The target is a carrier domain-containing protein: MITSKVHAIWGRALNRDDFSDDDNFFILGGNSLTMTRIQREIHAEIGVAVPMDLLFRKSTVKEISEHIGAALSAD

The starting nanobody, numbered sequentially along its chain, is: EVQLVESGGGLVQPGGSLTLSCAASGFTFSNADNAWYRQAPGKKRELVAYITVGGIIFYMDSVKGRFTISRDNAKNSVYLQMNSLRAEDTAVYYCAAHDLELNLESWGQGTLVTVSS

All structures and binding outcomes here are computed predictions, not measurements.

## Positions 98 and 105

Suppose someone changes the binder's His98 to Phe and Glu105 to Leu, both in CDR3. Is that an upgrade? No, it is a predicted downgrade, so the starting design stays. His98 rests against target Phe26 and hydrogen-bonds to the Gly30 backbone, while Glu105 bonds to the backbone of target Gly29. Neither replacement side chain can form such bonds, but the variant cannot be placed reliably, leaving the cause uncertain.

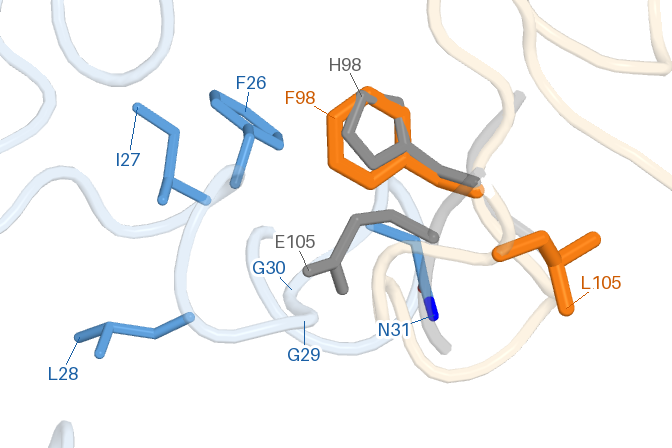
His98 to Phe and Glu105 to Leu on the earlier pose, with old side chains gray, new ones orange and target residues, including Phe26, Gly29 and Gly30, blue. The close-ups each come from a single predicted structure, whose polar contacts are dashed; only those that persist from model to model count as bonds in the text.

## Positions 58 and 100

Would I regret ordering Phe58 to Asn with Leu100 to Tyr? Probably, since predicted binding gets worse. In CDR2, Phe58 lies against target Met52, Asp53 and Phe56, while Leu100 in CDR3 meets target Asn31 and Leu33. Asn offers less nonpolar surface and Tyr needs more room, though the new contacts are too uncertain to blame either.

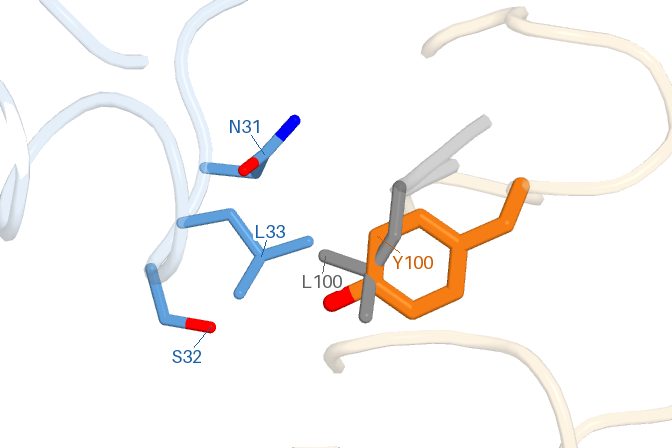
Leu100 to Tyr, overlaid on the earlier pose near target Asn31, Ser32 and Leu33.

## Positions 33 and 105

Is there any benefit from Asp33 to Ser with Glu105 to His? None: the pair is a predicted liability. Asp33 in CDR1 hydrogen-bonds to both the backbone and side chain of target Ser32. A shorter Ser might not reach, and His might lose the bond to target Gly29, but no dependable pose confirms this.

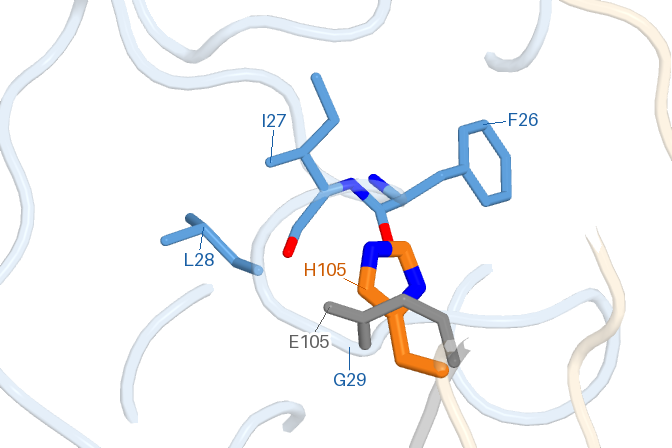
Glu105 to His, overlaid on the earlier pose near target Ile27 and Gly29.

## Positions 59 and 98

I need to at least equal the best design so far. Does Tyr59 to Asn with His98 to Tyr clear that bar? Yes, it roughly matches it in predicted binding, though it is not carried forward. Position 59 only grazes target Arg57 either way. Tyr98 trades the histidine's contacts with target Phe26 and Gly30 for packing against Asn31, while binder Tyr37 picks up Phe26, perhaps compensating.

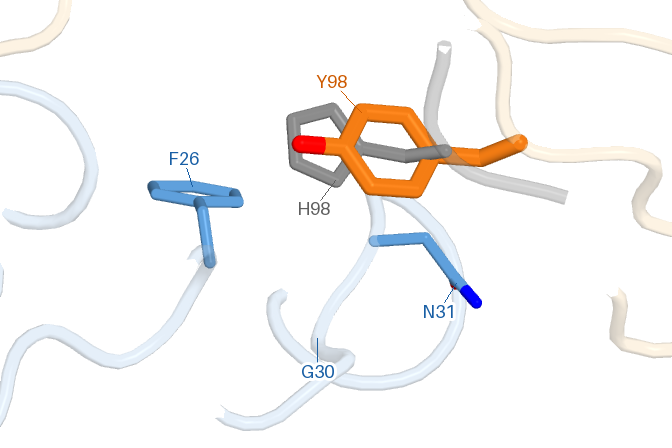
His98 to Tyr beside target Phe26, Gly30 and Asn31.

## Positions 33 and 59

Does Asp33 to Thr with Tyr59 to Asp help or hurt? It hurts predicted binding. The variant's placement is unclear, but Tyr59 contributes little contact, and both variants lacking Asp33 fare worse. That suggests its carboxylate suits the hydrogen-bond donors of target Ser32.

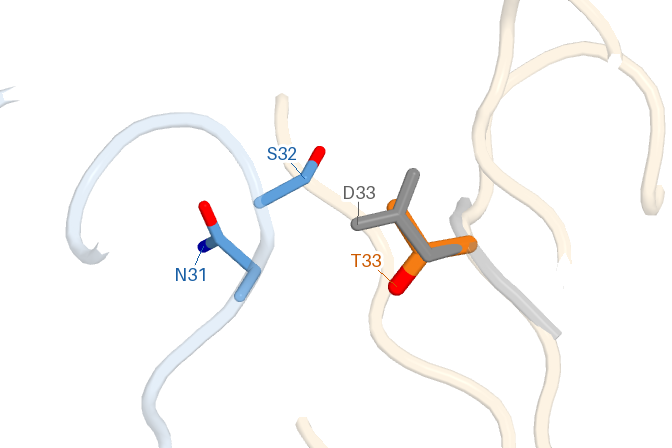
Asp33 to Thr, overlaid on the earlier pose near target Asn31 and Ser32.

## Positions 34 and 57

What's the verdict on Asn34 to Met in CDR1 with Ile57 to Pro in CDR2? Favorable: predicted binding is stronger, and both changes are kept. Neither position holds a consistent target contact before or after, although binder Tyr37 now meets target Phe26. Better internal packing or a stiffer loop could be responsible, but direct contacts do not explain the gain.

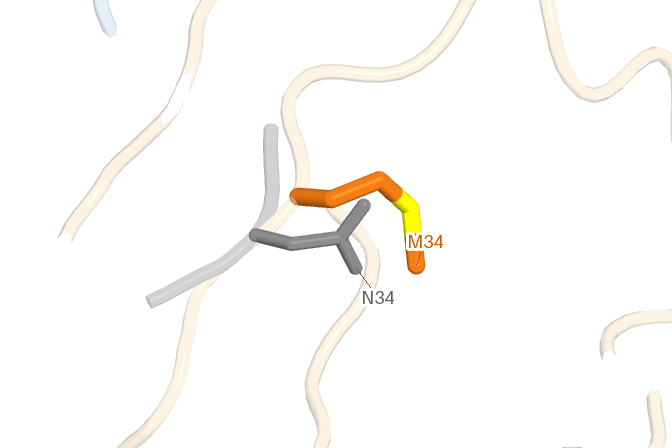
Asn34 to Met, with no target residue near enough to draw.

## Positions 52 and 105

Suppose someone changes Thr52 to Met and Glu105 to Arg. Is that an upgrade? Yes, a large predicted upgrade, and both join the best design so far. By this stage, the old side chains only skim the target. Binder Met52 now presses against target Ser32, while Arg105 lies against target Ile27 and hydrogen-bonds to the Phe26 and Ile27 backbones. Binder Met60 also gains contact with target Phe56, and Asn103 bonds to target Asn31. Longer side chains plausibly close gaps, though neither change can take sole credit.

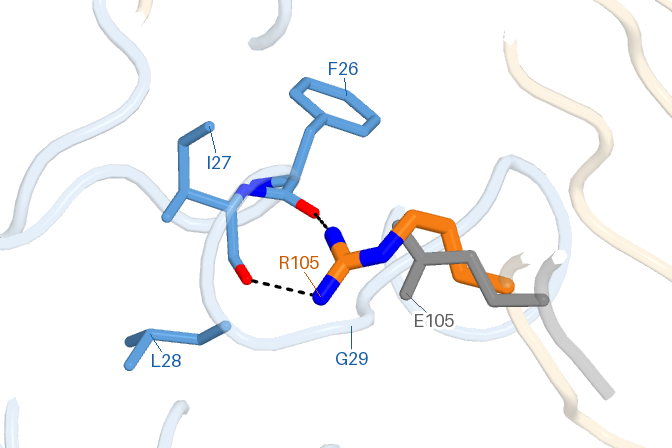
Glu105 to Arg beside target Phe26 and Ile27.

## Positions 50 and 105

Would I regret ordering Tyr50 to Glu with Arg105 to Tyr? Probably, as predicted binding gets far worse. Tyr50 in CDR2 nestles against target Phe26, Asn31 and Phe56 and hydrogen-bonds to the Ser32 backbone. A charged Glu seems ill suited to that aromatic patch, but Arg105 is gone too, and the new arrangement is unresolved.

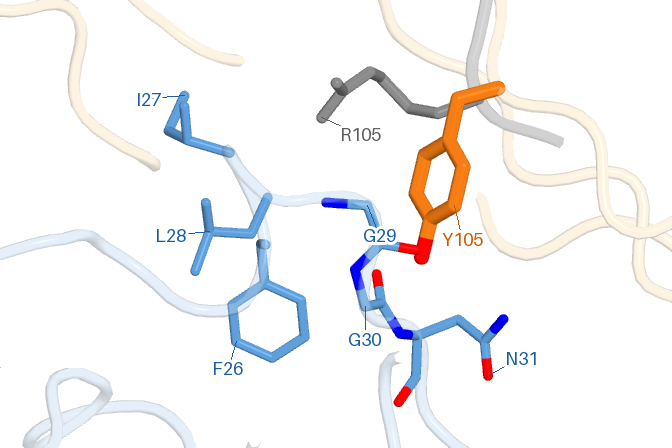
Arg105 to Tyr, overlaid on the earlier pose near target Phe26 and Ile27.

## Positions 58 and 103

Is there any benefit from Phe58 to Asp with Asn103 to Ser? None: it is a large predicted liability. Asp58 retains only target Phe56 as a partner, and its charge may clash with target Asp53. The shorter Ser103 loses the hydrogen bond to target Asn31, and binder Tyr37 and Met60 lose their aromatic partners.

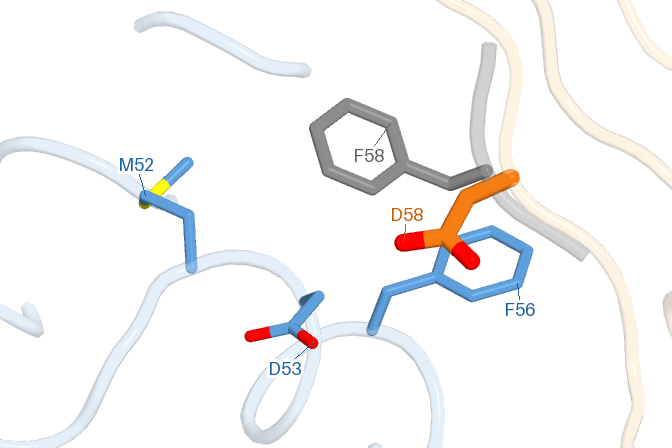
Phe58 to Asp beside target Met52, Asp53 and Phe56.

## Positions 52 and 58

Does Met52 to Gln with Phe58 to Leu at least equal the best design so far? No, it is predicted to fall far short. Gln52 merely brushes target Ser32 and Phe56, while Leu58 keeps Phe56 but loses target Met52 and Asp53. Thinner packing across CDR2 is a likely reason.

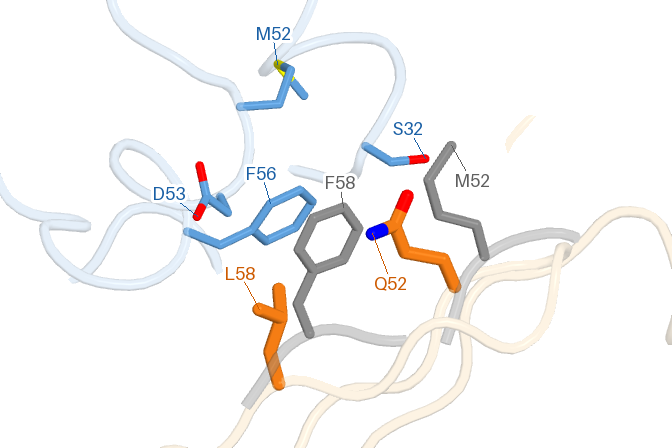
Phe58 to Leu and Met52 to Gln beside target Ser32, Asp53 and Phe56.

## Positions 50 and 58

Does Tyr50 to Phe with Phe58 to Asp help or hurt? It hurts predicted binding badly. The pair removes the hydroxyl that can bond to target Ser32 and the ring that covers target Asp53 and Phe56. Either loss could matter, and no trustworthy pose separates them.

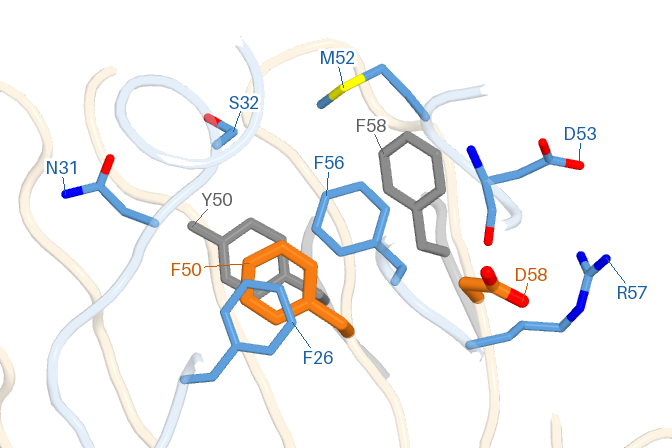
Tyr50 to Phe and Phe58 to Asp with target Phe26, Ser32, Asp53 and Phe56.

## Positions 59 and 105

What's the verdict on Tyr59 to Phe with Arg105 to Asn? Unfavorable: predicted binding is weaker. Position 59 still just grazes target Arg57. Asn105 loses both the backbone bonds and the packing against target Ile27, making it the likelier cause.

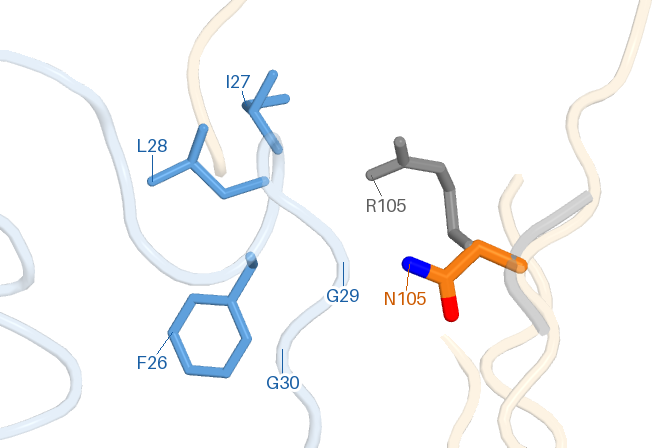
Arg105 to Asn beside target Phe26, Ile27 and Gly29.

## The rings at 50 and 58

Suppose someone changes Tyr50 to Phe and Phe58 to Tyr. Is moving that hydroxyl an upgrade? No, it is a large predicted downgrade. Tyr58 keeps the same partners. Phe50 still meets target Phe26 and Phe56 but loses Asn31 and the Ser32 backbone bond, and binder Tyr37, Arg45 and Met60 lose contacts too. This points to the Tyr50 hydroxyl, without clearing Tyr58.

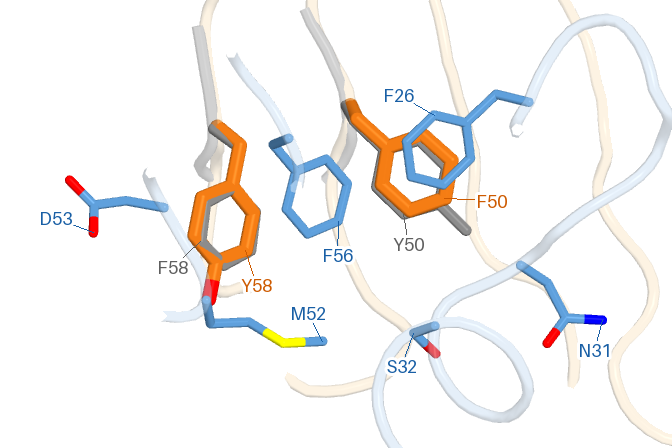
Tyr50 to Phe and Phe58 to Tyr beside target Phe26, Ser32 and Phe56.

## Positions 58 and 98

Would I regret ordering Phe58 to Leu with His98 to Asn? Probably, because predicted binding drops sharply. Leu58 still reaches target Asp53 and Phe56, and Asn98 preserves the bond to target Gly30 while adding contact with Asn31. Binder Leu47 and Met52 gain contacts as Tyr37 and Trp107 lose them. These trades do not readily explain so large a drop.

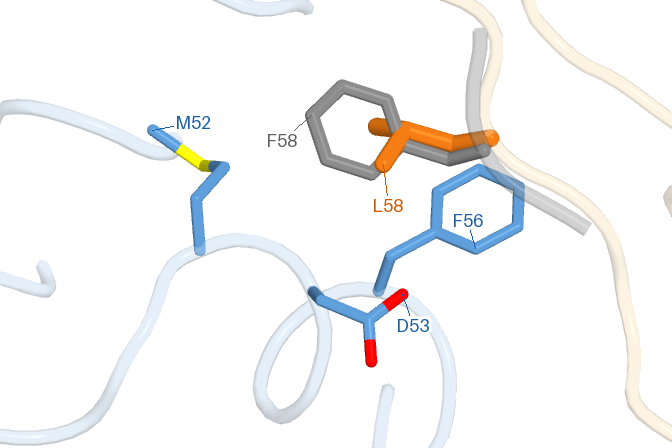
Phe58 to Leu beside target Met52, Asp53 and Phe56.

## Positions 50 and 105 revisited

Is there any benefit from Tyr50 to Val with Arg105 to Leu? None: the pair is a predicted liability. Leu105 lies against target Ile27 and Gly29 without the arginine's hydrogen bonds. The small Val50 reaches only target Phe56, giving up Phe26, Asn31 and the Ser32 bond, which may leave that patch underfilled.

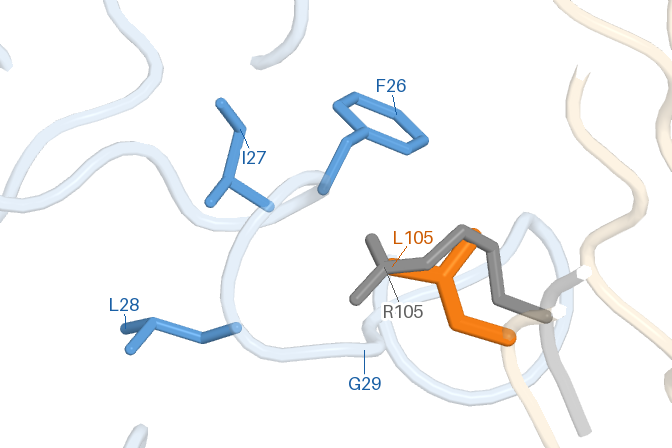
Arg105 to Leu beside target Ile27 and Gly29.

## Positions 101 and 105

Does Glu101 to Val with Arg105 to Leu clear the bar set by the best design so far? Yes, it is predicted to surpass it, and both changes are kept. Position 101 in CDR3 has no lasting target contact in either form. Leu105 gives up the backbone bonds but stays against target Ile27, suggesting that nonpolar packing suffices here and that Val50 is the previous variant's problem.

Binder Lys64 also no longer sits near target Arg57, possibly easing repulsion. Meanwhile, Tyr37 loses target Phe26 and Phe58 loses target Met52, so those contacts appear dispensable. Which change brings the gain remains open.

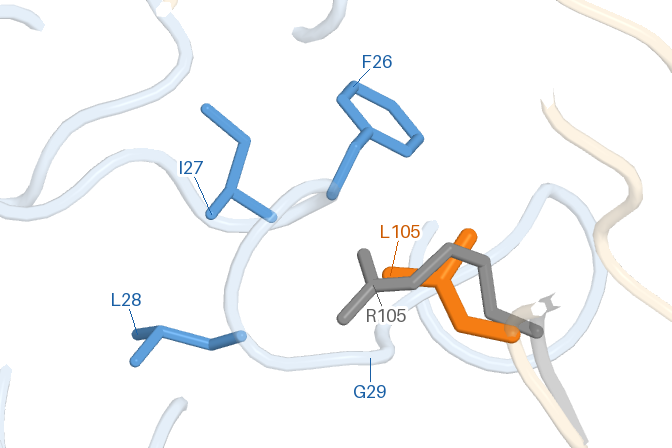
Arg105 to Leu beside target Phe26 and Ile27.

## Positions 50 and 98

Does Tyr50 to Phe with His98 to Leu help or hurt? It hurts predicted binding greatly. Both changes strip away groups that hydrogen-bond to the target's backbone, at Ser32 and Gly30 respectively. That is a plausible cause, although the variant's position on the target is uncertain.

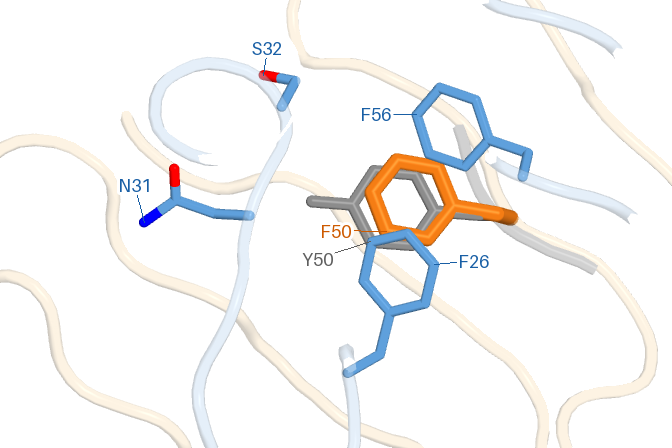
Tyr50 to Phe with target Phe26, Ser32 and Phe56.

## What this target wants

The best design overall is predicted to bind far better than the start, with a confidently modelled interface. It carries Asn34 to Met, Thr52 to Met, Ile57 to Pro, Glu101 to Val and Glu105 to Leu.

Its sequence is: EVQLVESGGGLVQPGGSLTLSCAASGFTFSNADMAWYRQAPGKKRELVAYIMVGGIPFYMDSVKGRFTISRDNAKNSVYLQMNSLRAEDTAVYYCAAHDLVLNLLSWGQGTLVTVSS

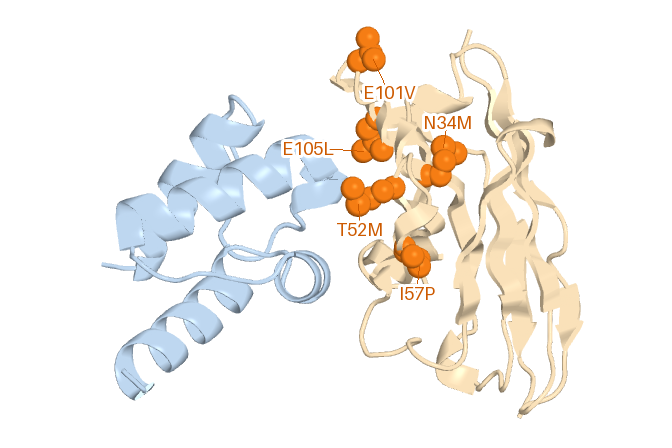
The whole final complex, with the target pale blue, the binder pale orange and side chains that differ from the start as orange spheres.

The predictions favor an aromatic center in CDR2: Tyr50 against target Phe26 and Phe56, with its hydroxyl available to Ser32, and Phe58 against target Asp53 and Phe56. Around it they favor polar partners for the target's Gly30 to Ser32 stretch, supplied by binder Asp33, His98 and Asn103, although Tyr at 98 is tolerated in one pairing.

They also favor side chains with enough nonpolar reach to pack, such as binder Met52 on target Ser32, Leu100 on target Asn31 and Leu33, and Leu or Arg at 105 on target Ile27. The framework contributes too, with Tyr37 and Arg45 against target Ile27, Met60 against target Phe56 and Arg57, and Asp61 in a salt bridge with that arginine.

The predictions argue against replacing the binder's Tyr50 or Phe58, even conservatively, removing the Asp33 carboxylate, or putting a short polar residue at 105. Because every variant pairs two changes, each of these preferences remains an inference.